A phenylalanine on one of the target's strands is the most distinctive residue of this site, with binder side chains gathered around its ring. The target was ATP synthase subunit delta from Bacteroidales, possibly just one domain of it, and the design was a helical minibinder of 63 residues.

Target sequence: MDIGVISIRYARALLKSSIQNGCDKNVYNDMAALTKSFVDVPKLRHTINNPTLNKETKKQLLITACGVDINPLTRNFVELVIKEGREMVMMFIASSYITLYRKQKNIIHGKLITATTVSPATEQRMRQIVQDKTNGTVEFLTEVNPEIIGGFILEYDTYRMDASVQSKLRDILKTLK

Starting binder: GIVELWIRFFSPNITLDEQLETFFEMFERYDMKAIFRMYNELRGADSAEDARALLDQFAAENQ

Predicted structure:
């Protein structure tokens, strides 16, 4: 069965239930924390996928990965996923919920990564243009990362553009093989 | 036009602020999805001749 299909089905069910119970934002926060934990702790995915680890231990690991204030609906949902043997797609379920929640609330996520600080005037103009072109609420973050050397990386909704000097150098080196 | 904006964007002496302002001027004037596509195609071009052909195509598509 397609992992994407299973993940979306679970995520739609969770979103519907969370809206009915008035906790869709809380569950969103839990799913965001869970995905961050999978990224920050690479061994978590391997541990959850271990077939010899008992289901109670997997449940406690996933609950802990959601943080200290897990919503009761999130807790029950994690328990259901493990009971049905779907824990291996838990990260994809969480990502699907986040995407569906943002679409339901019409929240567009953006991120600008630059090598050096952008001037306040340029940042203000950028935010205004993005707001004017976006049908919905924009959550836009800026970040300085000198390791990209120069240029910028822009993430907007599902689109990503890497205009960094770092990536340009990497591509040039690749062609020298 | 779109060609002139891309030429300025890839200018070797452009500052970060100028590059961002140029890029967001494109967003203001043109379809956002098209701008991401154009960048990726230009970045993947094998030669200056190929890049110029792409710029001419972009100009025709975005009149």

All structures and binding outcomes here were computed, and none was measured. That phenylalanine is F152. Every residue numbered above 100 belongs to the target, and the rest belong to the binder. Each step made one swap in the parent, meaning the best design up to that point.

The first step was F to H at position 24, in helix 2, where the phenylalanine lay against M126, I129 and V130. Were the binder to take on this swap, the predicted result would be a loss of binding. The variant could not be placed reliably on the target, so its contacts are unknown. Histidine was probably too polar for such a greasy patch. The parent stayed.

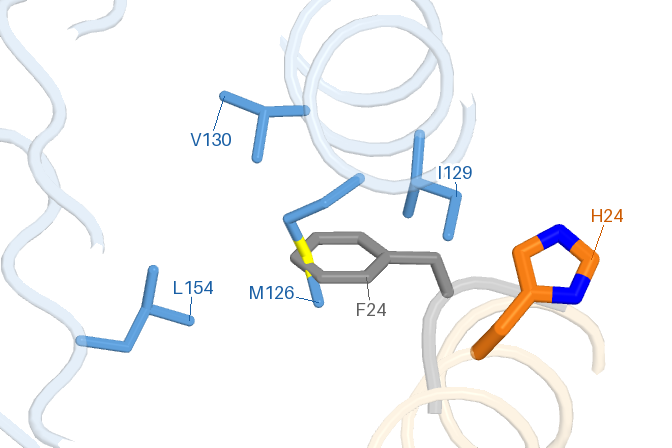
F to H at position 24, with the old side chain gray, the new one orange, and target residues M126, I129, V130 and L154 blue. The close-ups each come from a single predicted structure, whose polar contacts are dashed; the text follows the consensus of the predictions, so the two can differ.

Next came K to R at position 33, in helix 3, where the lysine rested on Y159. Basically, this pushed predicted binding nowhere, and it was not kept. R33 held on to Y159 and added a salt bridge with D157, while N40 gained a hydrogen bond to the R160 backbone. Such polar contacts may only repay the cost of shedding water.

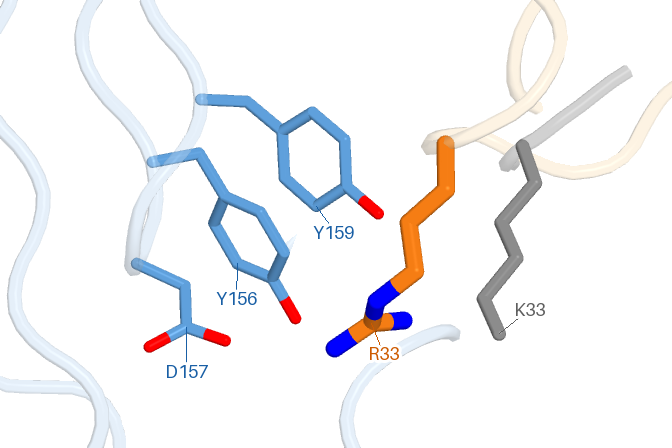
K to R at position 33, beside target Y156, D157 and Y159.

Step three was D to Y at position 17, in helix 2, where the aspartate hydrogen-bonded to the side chain and backbone of S119. The predicted outcome was no change in affinity, so D17 stayed. The tyrosine only grazed T122. L20 lost L112 and T122, but E21 and F24 reached R125 and F23 reached M126, which may have balanced the losses.

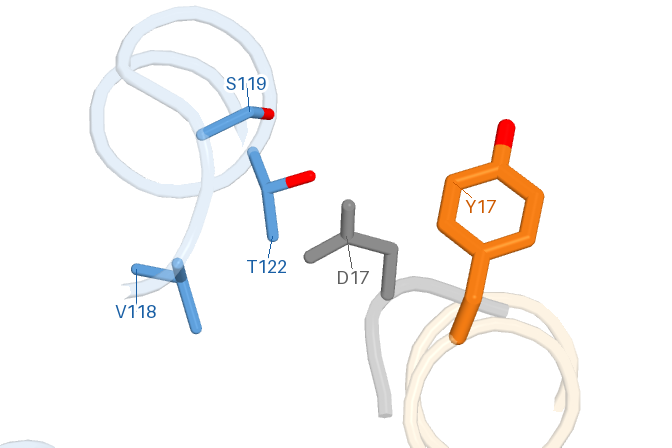
D to Y at position 17, with target V118, S119 and T122.

Step four tried K to L at position 33, again replacing the lysine on Y159. This binder was expected to bind as avidly as the parent and was set aside. L33 touched both Y156 and Y159, while helix 2 traded contacts, losing the D17 bonds to S119 among others. Lysine, arginine and leucine all offer aliphatic carbons, which may be all Y159 needed.

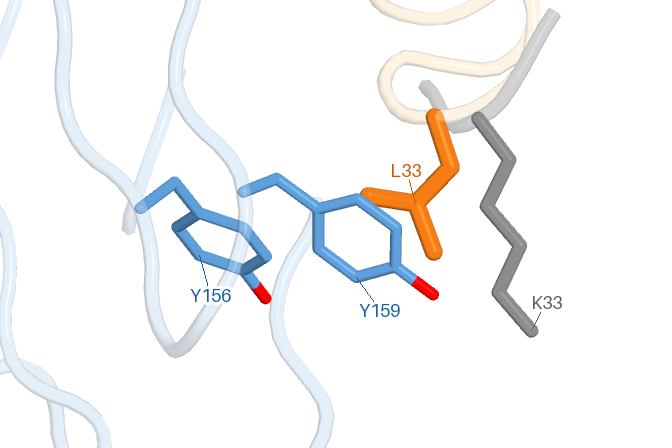
K to L at position 33, next to target Y156 and Y159.

In helix 1, F to V at position 9 replaced a ring that leaned on F152 and M161. Introduced into this binder, it was a neutral change for modelled binding, and F9 stayed. The valine made no lasting contact with the target. F24 picked up T122 and R125, while D17 let go of S119 and F23 of L154. The ring's contacts were apparently dispensable.

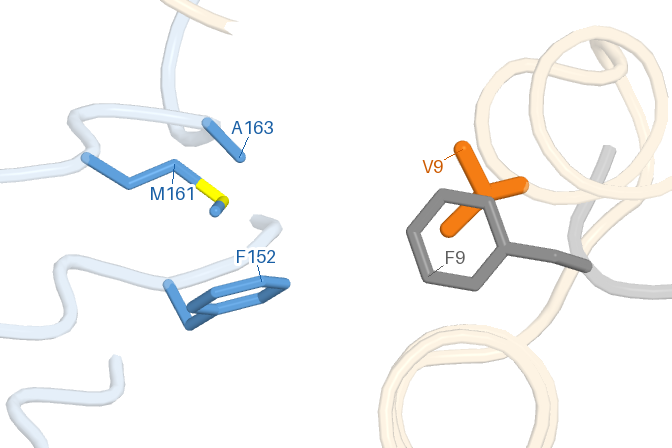
F to V at position 9, with target F152, M161 and A163.

Step six, D to S at position 17, shortened the side chain that bonded to S119. Were the binder to take it on, no change in binding would be expected, so the parent stood. The serine held nothing on the target, and its neighbors rearranged as they had with tyrosine. Both swaps suggest that the S119 hydrogen bonds were easily compensated.

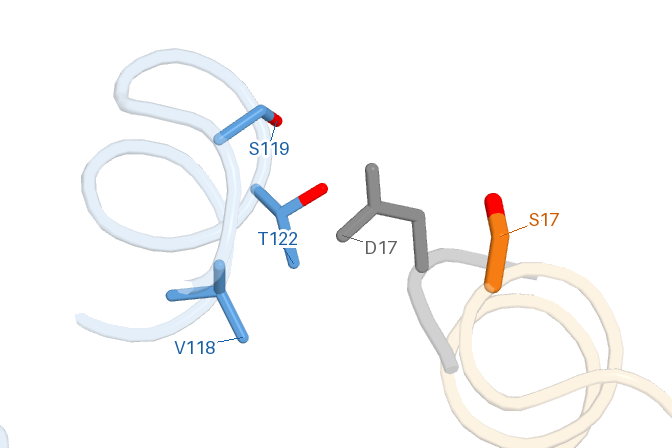
D to S at position 17, near target V118, S119 and T122.

Step seven was R to D at position 37, a helix 3 residue with no persistent target contact. Basically, the swap pushed predicted binding upward, and this variant became the parent. D37 did not engage the target either, and the only change was that F9 lost M161, so the contacts don't explain the result. An effect of the charge reversal on the binder's fold or on longer-range electrostatics is possible.

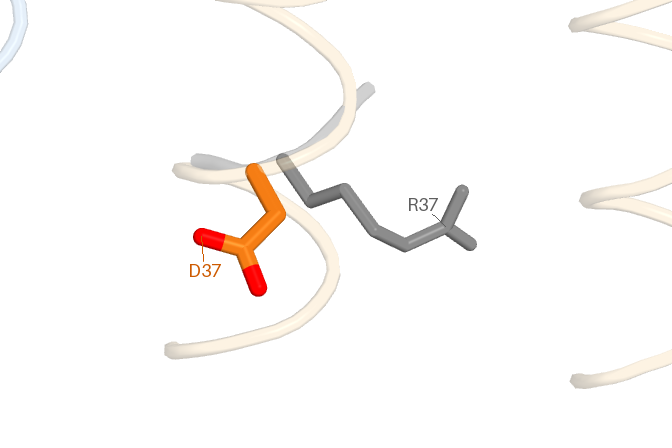
R to D at position 37, with no target residue near enough to draw.

Then came E in place of R at position 43, in helix 3. The arginine had hydrogen-bonded to S167 and to the backbones of D162 and S167, lain along S167 and K168, and formed a salt bridge with D171. The prediction was no change in affinity, and R43 stayed. E43 merely brushed D162 and L169, but F10 now met L169 and L173, and F9 regained M161. That nonpolar packing may have made up for the lost polar network.

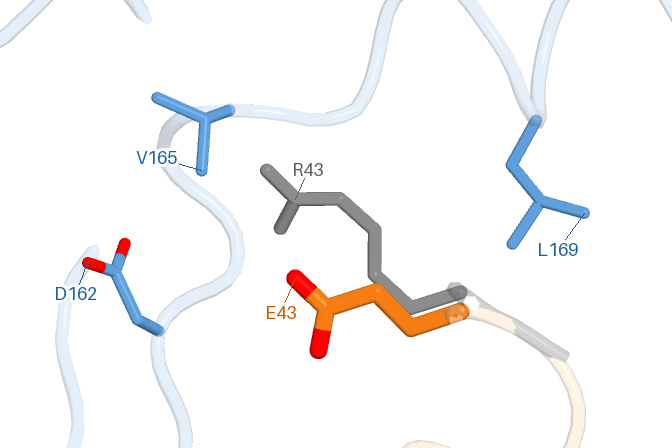
R to E at position 43, with the old binder laid onto the new pose beside target D162, V165 and L169.

Step nine, R to Q at position 43, put an uncharged amide into that same network around S167 and D171. This binder was predicted to hold the target as avidly as the parent, which was retained. Q43 only skimmed L169, F10 again settled against L169 and L173, and D46 paired with K168. The binder seemed to have an equally good alternative arrangement here.

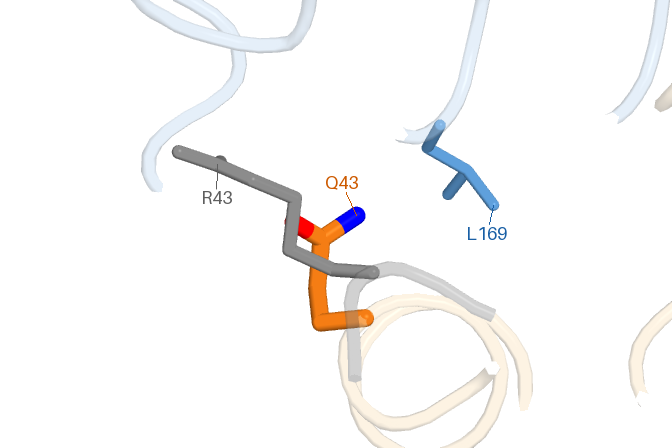
Q replacing R at position 43, with the old binder overlaid on the new pose near target L169.

Step ten was Y to F at position 30, a loop residue whose backbone hydrogen-bonded to K133. In this binder it was a neutral change for computed binding and was not carried forward. F30 kept the bond, though F24 lost a contact with L154. A bond made by the backbone presumably had no use for the side chain's hydroxyl.

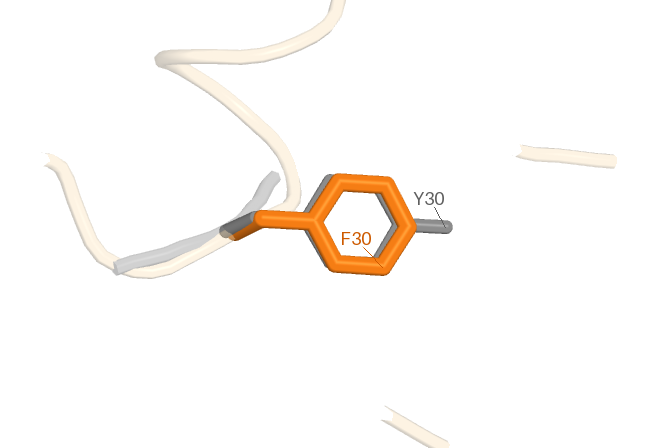
Y to F at position 30, with no target residue close enough to show.

Step eleven made the swap F to I at position 24, where the parent's ring touched M126, I129, V130 and L154. Were the binder to adopt it, the predicted result would be improved binding, so I24 joined D37 in the parent. The isoleucine sat against R125, M126 and I129. L16 gained contact with V118, D17 a hydrogen bond to T122 and E21 a salt bridge with R125, while Y30 lost its bond to K133. A smaller side chain that, unlike histidine, remained nonpolar probably let helix 2 seat better against the target helix.

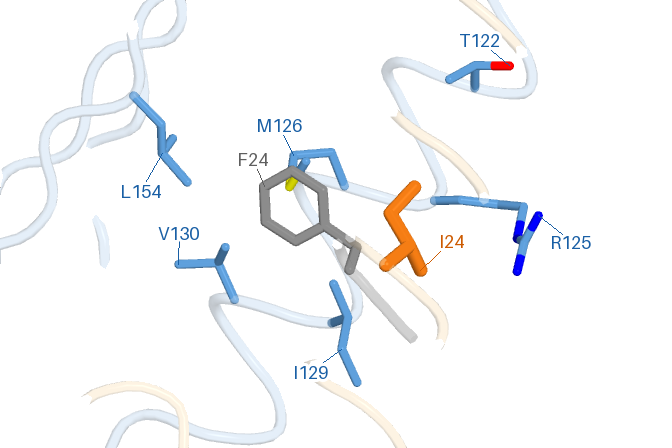
F to I at position 24, among target T122, R125, M126, I129, V130 and L154.

Next door, F to L at position 23 replaced a ring nestled against F152, L154 and M161. Basically, this moved modelled binding upward, and it was carried forward. L23 kept F152 and M161 and exchanged L154 for M126, and Y30 recovered its bond to K133. Leucine may fit between the target's helix and strands more comfortably than a rigid ring.

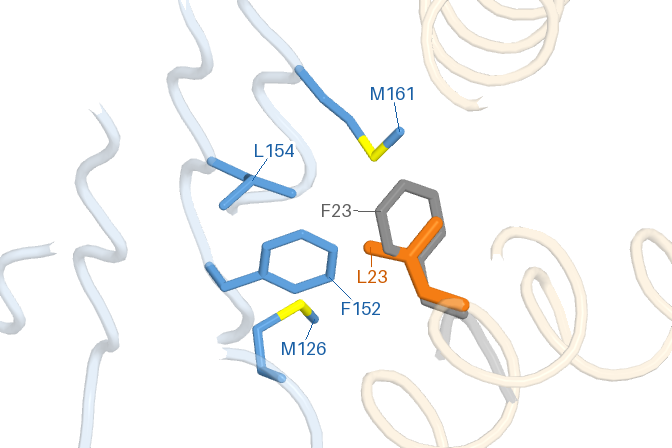
F to L at position 23, with target M126, F152, L154 and M161.

Step thirteen was F to A at position 10, in helix 1, where the parent's ring had no regular partner on the target. The predicted outcome was a gain of affinity, and A10 entered the parent. The alanine also stayed clear of the target, and F9 lost a contact with A163, so the contacts offer no explanation. Removing unused bulk may have helped the binder's own helices settle.

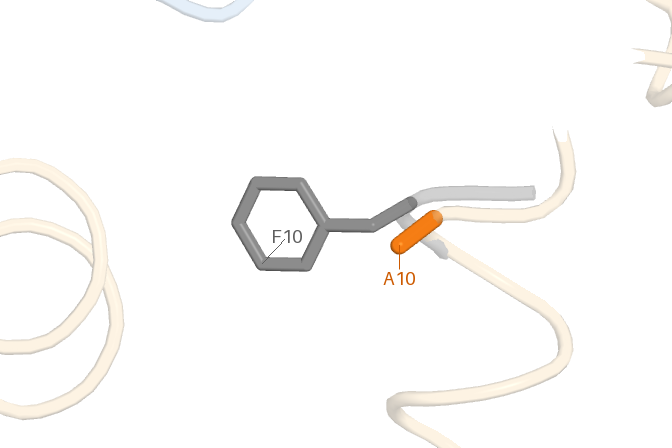
F to A at position 10, with no target residue within drawing range.

After that, D to E at position 46 lengthened a loop residue that had no stable hold on the target. This variant was expected to bind as avidly as the parent, so D46 stayed. E46 found no partner either, and keeping the same charge away from the interface probably altered little.

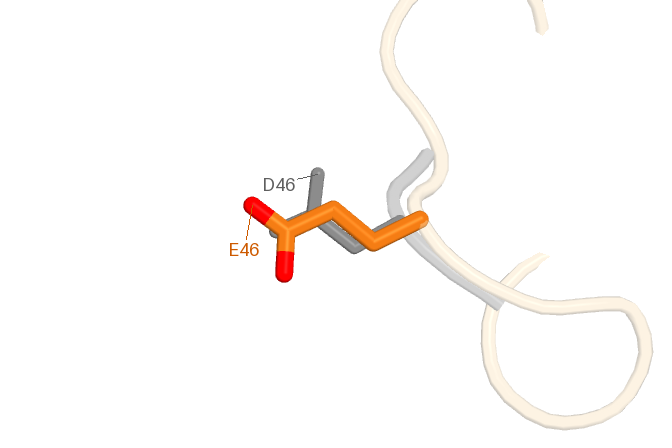
D to E at position 46, with no target residue nearby to draw.

Step fifteen was E to D at position 21, in helix 2. The glutamate lay against T122 and R125, hydrogen-bonding to the first and forming a salt bridge with the second. Introduced here, the swap was neutral for predicted binding and was left behind. D21 kept only the salt bridge, and E28 lost its own bridge to R125. A single acid reaching R125 may have been sufficient.

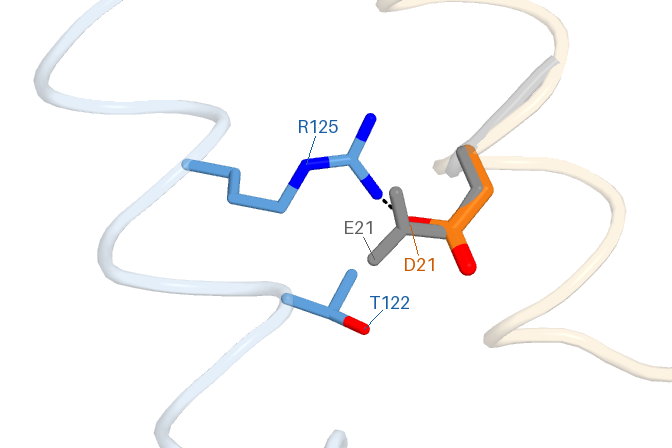
E to D at position 21, beside target T122 and R125.

Step sixteen tried F to D at position 9, where the ring now touched just F152. Were the binder to take this on, the expected result would be a loss of binding, so F9 stayed. D9 made no sustained target contact, but neither had the valine tolerated in an earlier parent. The likelier problem was placing a charge beside nonpolar surface, either the target's or the binder's own.

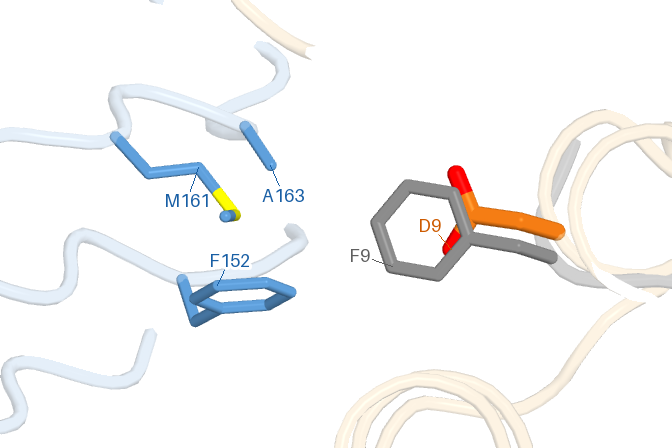
F to D at position 9, with target F152, M161 and A163.

The best design overall combined F to A at position 10, F to L at position 23, F to I at position 24 and R to D at position 37. In the predictions it ranked far above the start, and its interface was modelled with confidence.

Final binder: GIVELWIRFASPNITLDEQLETLIEMFERYDMKAIFDMYNELRGADSAEDARALLDQFAAENQ

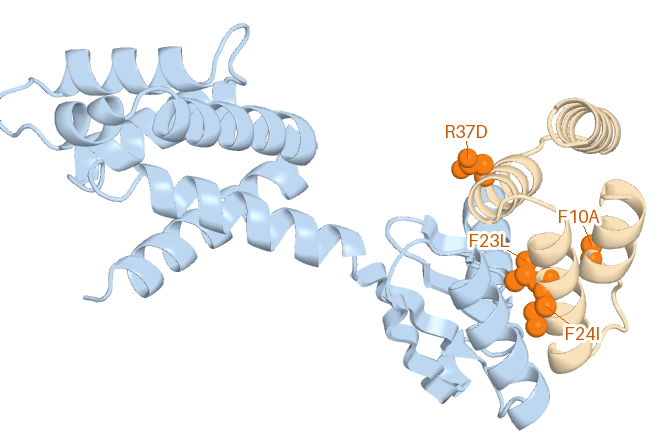
The whole final complex, with the target pale blue, the binder pale orange and the side chains that differ from the start as orange spheres.

For this target, the predictions favor a nonpolar face covering F152, L154 and M161 on the strands and M126 and I129 on the neighboring helix. Binder L16, L20, L23, I24 and F27 supplied it from helix 2, and M32, F36 and Y39 extended it from helix 3. Of those, only positions 23 and 24 were varied, and each did best with a branched aliphatic side chain in place of a ring. Away from direct contact, the predictions preferred alanine at position 10 and aspartate at position 37, for reasons that remain unclear.

The rim was more forgiving. Position 17 accepted tyrosine or serine, position 21 either acid, position 33 arginine or leucine, and position 43 glutamate or glutamine, so adding or preserving polar contacts there bought little predicted affinity. What the predictions advise against is polarity at or beside the greasy patch, such as histidine at position 24 or aspartate at position 9, where they favor nonpolar side chains.